Client: The target is an archaeal HEPN domain-containing protein: MVRRGAEAWLRQAERDLRKAINDLQTQDWDSAAFWSQQSAGKALKALLMNSGIVYRGHELLEIAHVIRSEVGIDTSVIDKDLRELTIHYTVARYPDAANALPYELYDEEKARDLVERAKKVVEWVKQNLH

The starting minibinder is: MTAEDAIIAITRIIDEATEAGDGEEGIRQIEEVAARYLGEEKQKQAVEEFRKENPQIKDPLSIFRSQAVALMVVINKVANQ

Consultant: All structures and outcomes here are computed predictions, untested by experiment.

Client: What does T18->W/R65->N do to the binder?

Consultant: The design ranks lower than the start. W18 rests against target Y94, as threonine does, but N65 gives up arginine's salt bridge to target D96 and only grazes Y94. That loss is a plausible cause, though the two mutations are not separated here.

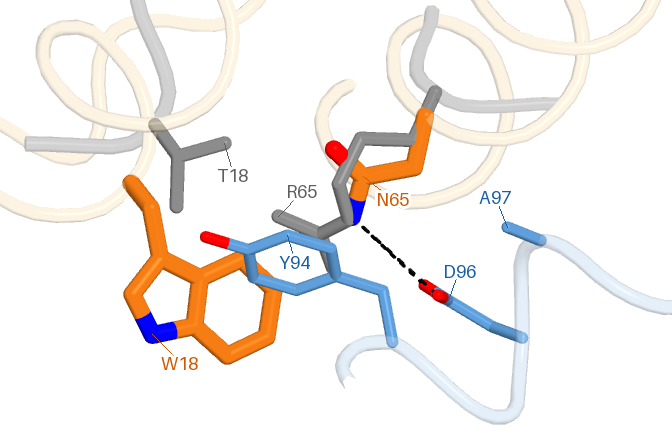
T18->W/R65->N near target Y94, D96 and A97, with old side chains gray, new ones orange and target residues blue. Only one of the repeated predictions is pictured each time, with dashes for its possible hydrogen bonds; a bond that most other predictions lack is treated as absent in the text.

Client: And A3->L, in the binder's first helix?

Consultant: The modelled interface deteriorates sharply. Leucine touches target R83 just as alanine does, but R83 loses its contact with binder I7 and its hydrogen bond to binder N76. The extra bulk may disturb an arginine that both helices rely on.

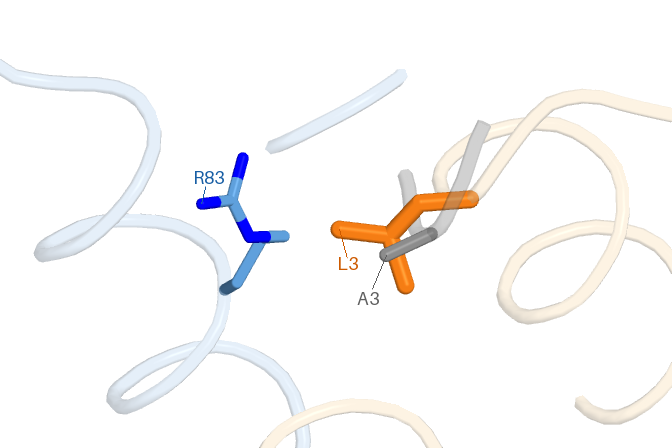
A3->L beside target R83.

Client: What about N76->H, in the fourth helix?

Consultant: It is disfavored by the calculation. Histidine keeps the hydrogen bond to target R83, adds one to E84 and reaches I87. However, binder N80 loses its own bond to E84 and binder A3 leaves R83, so the ring may gain at its neighbors' expense.

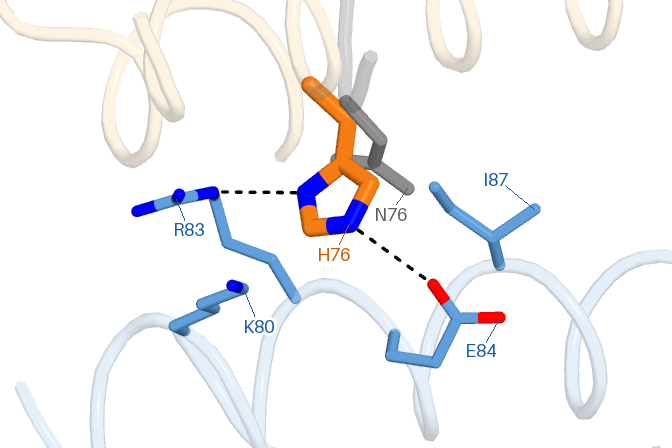
N76->H among target K80, R83, E84 and I87.

Client: How does A79->Y fare, a turn further along?

Consultant: It ranks far lower. Alanine only brushes target R83, whereas tyrosine presses against it, and binder A3 loses its contact there. Crowding around R83 is a likely explanation.

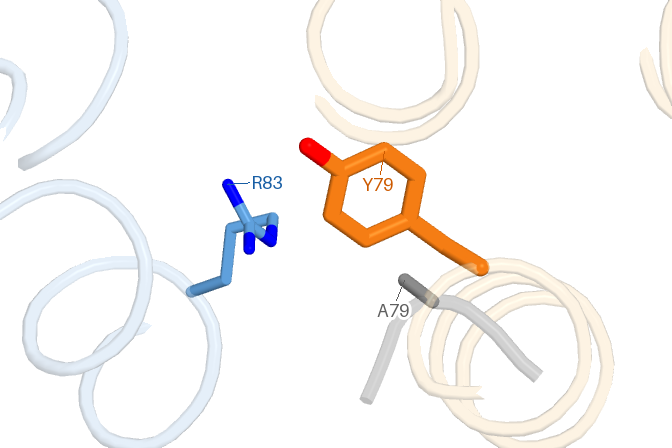
A79->Y next to target R83.

Client: What happens with E53->N, in the third helix?

Consultant: This design ranks higher and becomes the current lead. Neither side chain has a lasting contact with the target. A salt bridge appears elsewhere, between binder K77 and target E104, but nothing at the mutated position explains the gain.

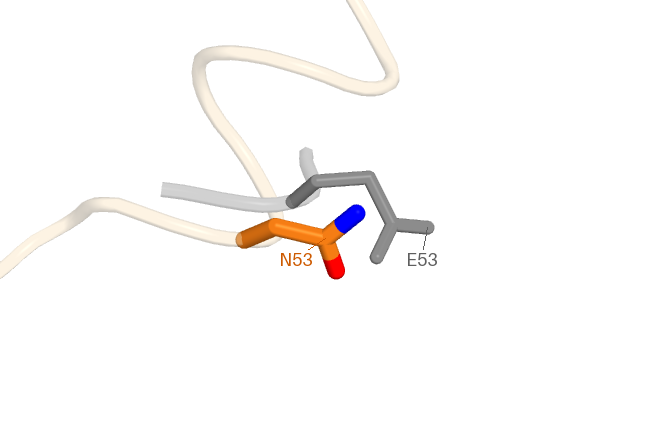
E53->N, with no target residue close enough to draw.

Client: Suppose that lead takes D15->F, in the first helix?

Consultant: The ranking hardly moves, so D15 stays. Aspartate forms a salt bridge with target R93 and a hydrogen bond with Y94, while phenylalanine merely skims both. Those polar links seem dispensable, or are offset by new contacts elsewhere.

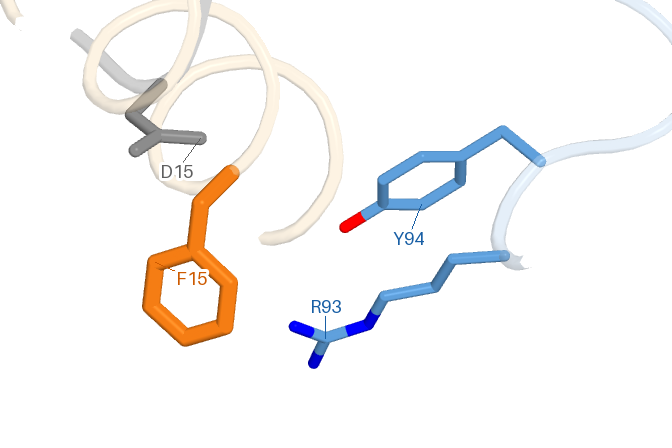
D15->F near target R93 and Y94.

Client: And N80->E, near the binder's C-terminus?

Consultant: The calculation disfavors it. Asparagine's neutral amide can both donate and accept hydrogen bonds, and it engages target R83 and E84. Glutamate loses those bonds and puts a negative charge beside E84, which probably repels it.

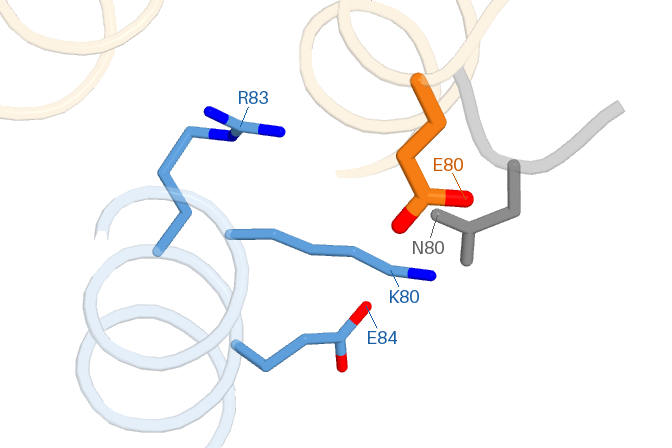
N80->E facing target K80, R83 and E84.

Client: What does N76->K give?

Consultant: A design that ranks lower. Lysine forms a salt bridge with target E84, but forfeits the hydrogen bond to R83 and approaches the target's positive K110. Binder A3, E4 and I7 also lose packing against R83. As with histidine, a larger residue seems to unsettle this cluster.

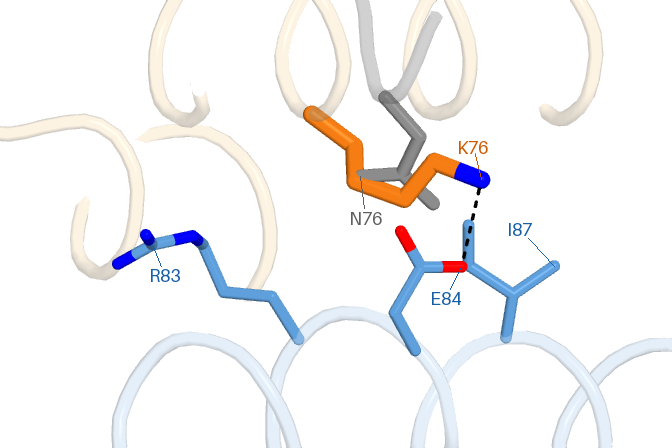
N76->K with target R83, E84 and I87.

Client: How about I7->V/R65->N?

Consultant: It ranks about level with the current lead and is not kept. Valine preserves isoleucine's contacts with target L61 and R83. N65 still meets target Y94 but lacks the D96 salt bridge, while binder T18 gains a hydrogen bond to Y94. Losing that bridge is evidently tolerable in some settings.

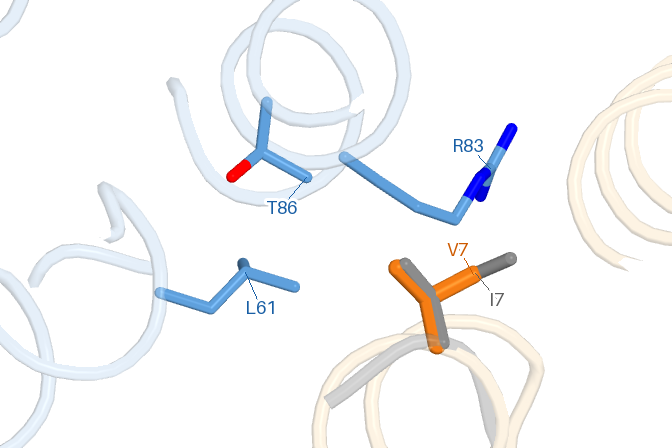
I7->V near target L61, R83 and T86.

Client: And R65->M by itself?

Consultant: The modelled interface deteriorates. Methionine stays against target Y94, but the A97 contact and D96 salt bridge go, as does binder S62's hydrogen bond to D96. Given the previous design, this broader loss around D96 may matter more than the bridge alone.

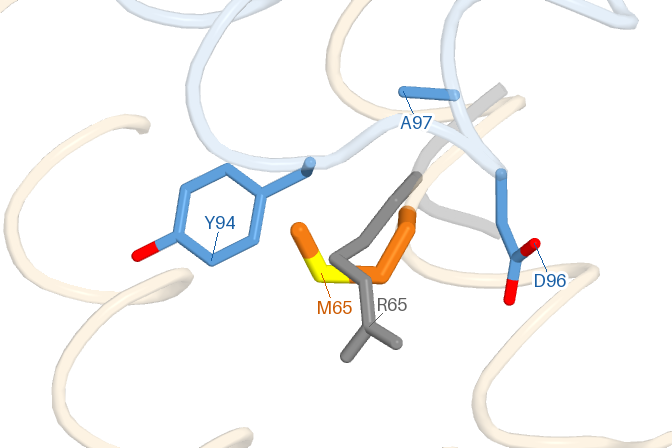
R65->M beside target Y94, D96 and A97.

Client: Does D15->S change anything?

Consultant: The calculation has no real preference, and the lead stands. Serine loses the salt bridge to target R93 and the hydrogen bond to Y94, which it scarcely reaches. With both a small and a large replacement tolerated, binder position 15 looks permissive.

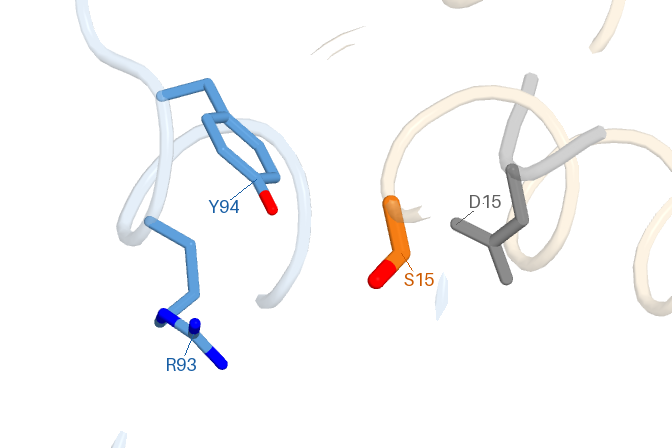
D15->S near target R93 and Y94.

Client: What of R65->K/S66->W, in the fourth helix?

Consultant: The pair is strongly disfavored. Lysine keeps the positive charge and the contact with target Y94, yet misses the D96 salt bridge. Tryptophan trades serine's hydrogen bond to the D96 backbone for packing against target D96, A97 and A100, and binder S62 loses its bond too. Stripping D96 of polar partners may be the cost, but neither mutation can be singled out.

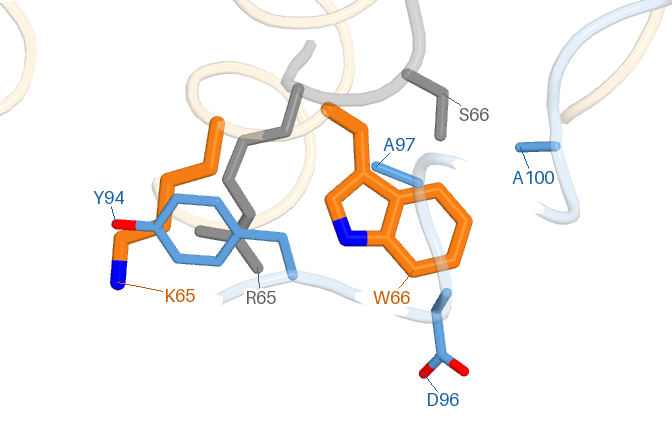
R65->K/S66->W with target Y94, D96, A97 and A100.

Client: How does I7->F do?

Consultant: The modelled interface improves, and F7 joins N53 in the current lead. Phenylalanine retains the contacts with target L61 and R83 and extends to T86 and I87. Its broad ring probably covers this largely nonpolar patch more fully than isoleucine or valine.

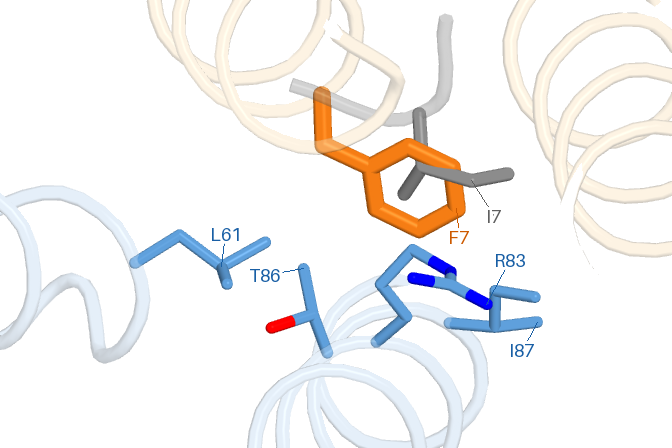
I7->F among target L61, R83, T86 and I87.

Client: And T11->L/I14->L, along the same helix?

Consultant: The ranking is essentially unchanged, so neither is carried forward. L11 settles against target E59, T86 and T90, which threonine hardly reaches, and L14 keeps isoleucine's contact with target Y94. Extra packing on that rather polar surface brings no evident benefit in this pair.

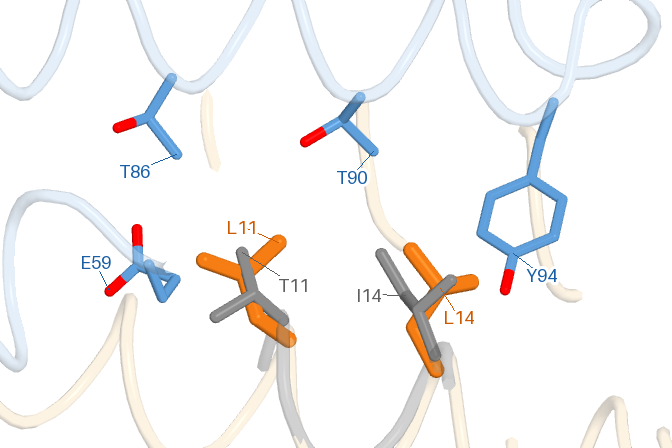
T11->L/I14->L near target E59, T86, T90 and Y94.

Client: What comes of A3->Q?

Consultant: It ranks far below the current lead. Glutamine leans on target R83, which alanine now only grazes. Binder E4 loses its R83 salt bridge and its contacts with target L61 and D79, pairing with target R68 instead. Since leucine is also disfavored here, size seems to matter more than polarity.

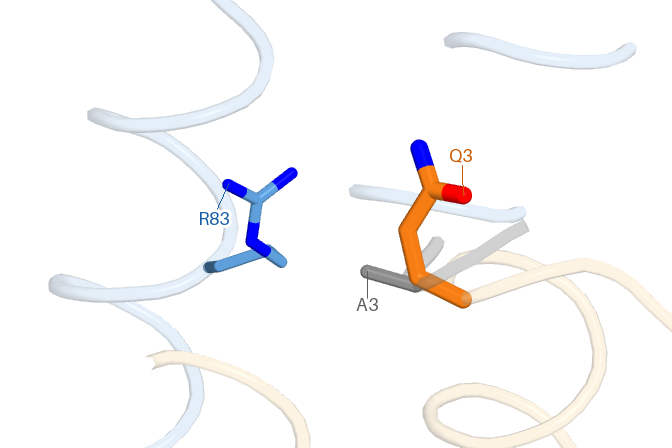
A3->Q beside target R83.

Client: And K52->R, in the third helix?

Consultant: It is neither favored nor disfavored, and K52 stays. The charge is conserved, and neither residue engages the target consistently.

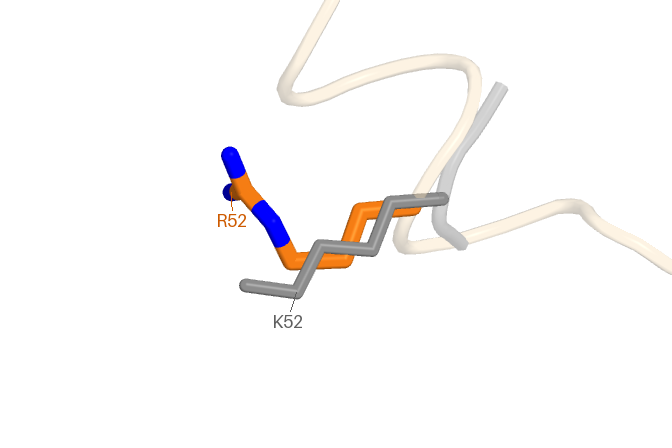
K52->R, with no target residue near enough to show.

Client: What about N54->E/S62->R?

Consultant: The calculation favors this design, making it the current lead. In a binder loop, E54 lies against target N99, which asparagine only brushes. In the fourth helix, R62 hydrogen-bonds to the backbone of target D96, replacing serine's bond to that residue, while binder S66 loses its backbone bond there. A better fit along this stretch may explain the gain, though the credit cannot be divided.

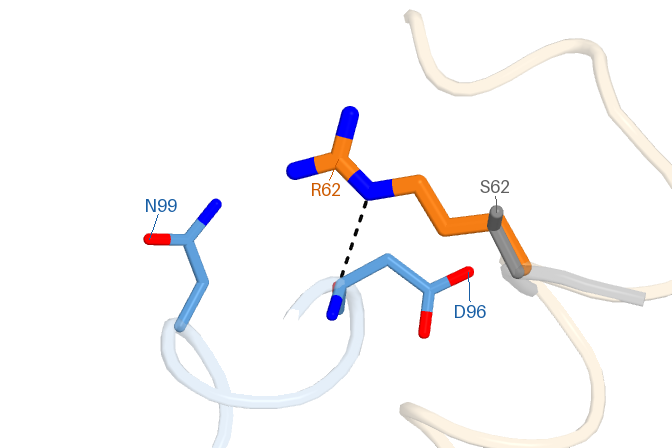
S62->R with target D96 and N99.

Client: How does T11->N/R62->S compare?

Consultant: It ranks lower. N11 gains a hydrogen bond to target T90. Restoring serine removes arginine's packing and backbone bond at target D96, although binder S62 and S66 both bond to that residue again. This fits a useful role for R62, but N11 could also be responsible.

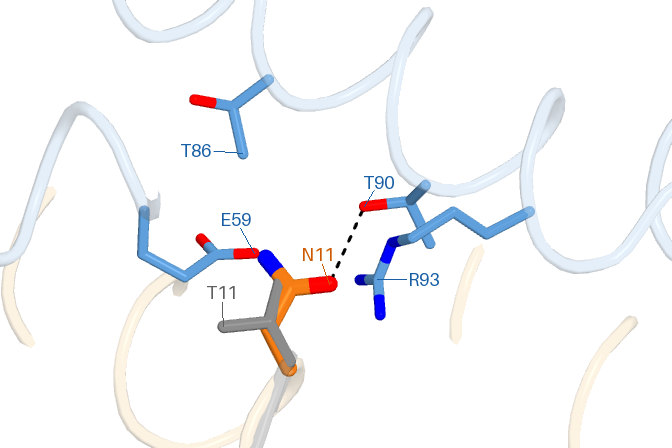
T11->N near target E59, T86, T90 and R93.

Client: And E4->Y, in the first helix?

Consultant: The modelled interface deteriorates greatly. Tyrosine hydrogen-bonds to the target backbone at L61 and H65 and adds packing against A64, H65 and R68. It also removes a negative charge near target D79. Yet glutamate's salt bridge to target R83 is gone, which apparently outweighs all of that.

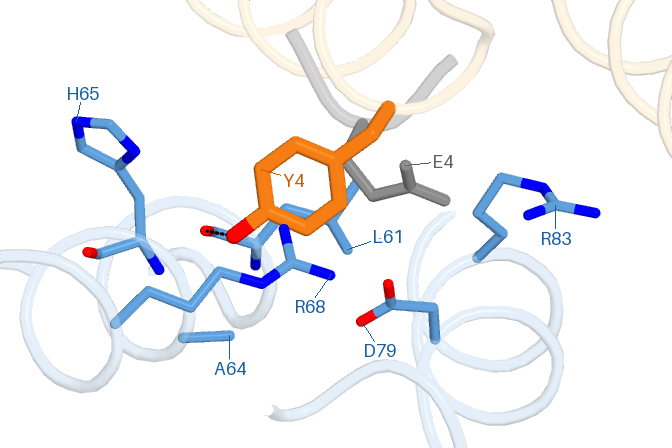
E4->Y among target L61, A64, H65, R68, D79 and R83.

Client: Which design is best overall?

Consultant: The one carrying I7->F/E53->N/N54->E/S62->R. It ranks far higher than the start, and its interface is predicted with confidence: MTAEDAFIAITRIIDEATEAGDGEEGIRQIEEVAARYLGEEKQKQAVEEFRKNEPQIKDPLRIFRSQAVALMVVINKVANQ

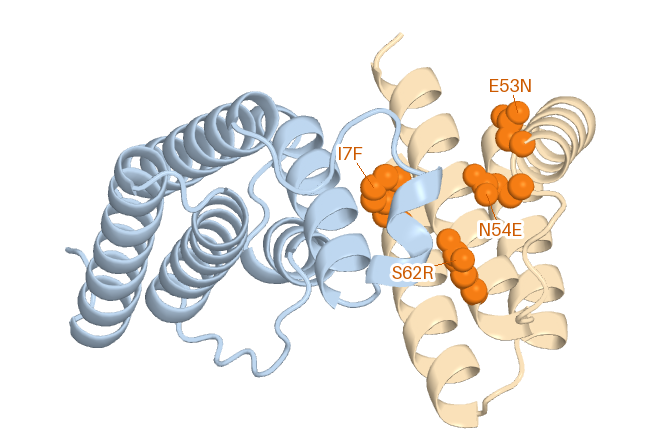
The final complex, with the target pale blue, the binder pale orange and side chains that differ from the start as orange spheres.

Client: So what does this target want from a binder?

Consultant: The predictions favor an interface carried by the binder's first and fourth helices. Around target R83 and E84, they favor acidic E4 for the salt bridge and neutral amides at binder positions 76 and 80 for hydrogen bonds. Alongside, aromatic F7 spans target L61, R83, T86 and I87.

Near target D96 and N99, they favor binder R65 plus R62 and E54, the latter two adopted as a pair. Binder N53 is favored without a clear structural reason, and position 15 is tolerant. Nonpolar binder I8, V69, M72 and V73 also contact the target, and binder R12 pairs with target E62, but no mutation probes their importance.

The calculations argue against enlarging binder A3, A79 or N76, placing a negative charge at binder position 80, or broadly removing the polar partners of target D96. Added contacts tend to be disfavored when they disturb the existing ones around target R83.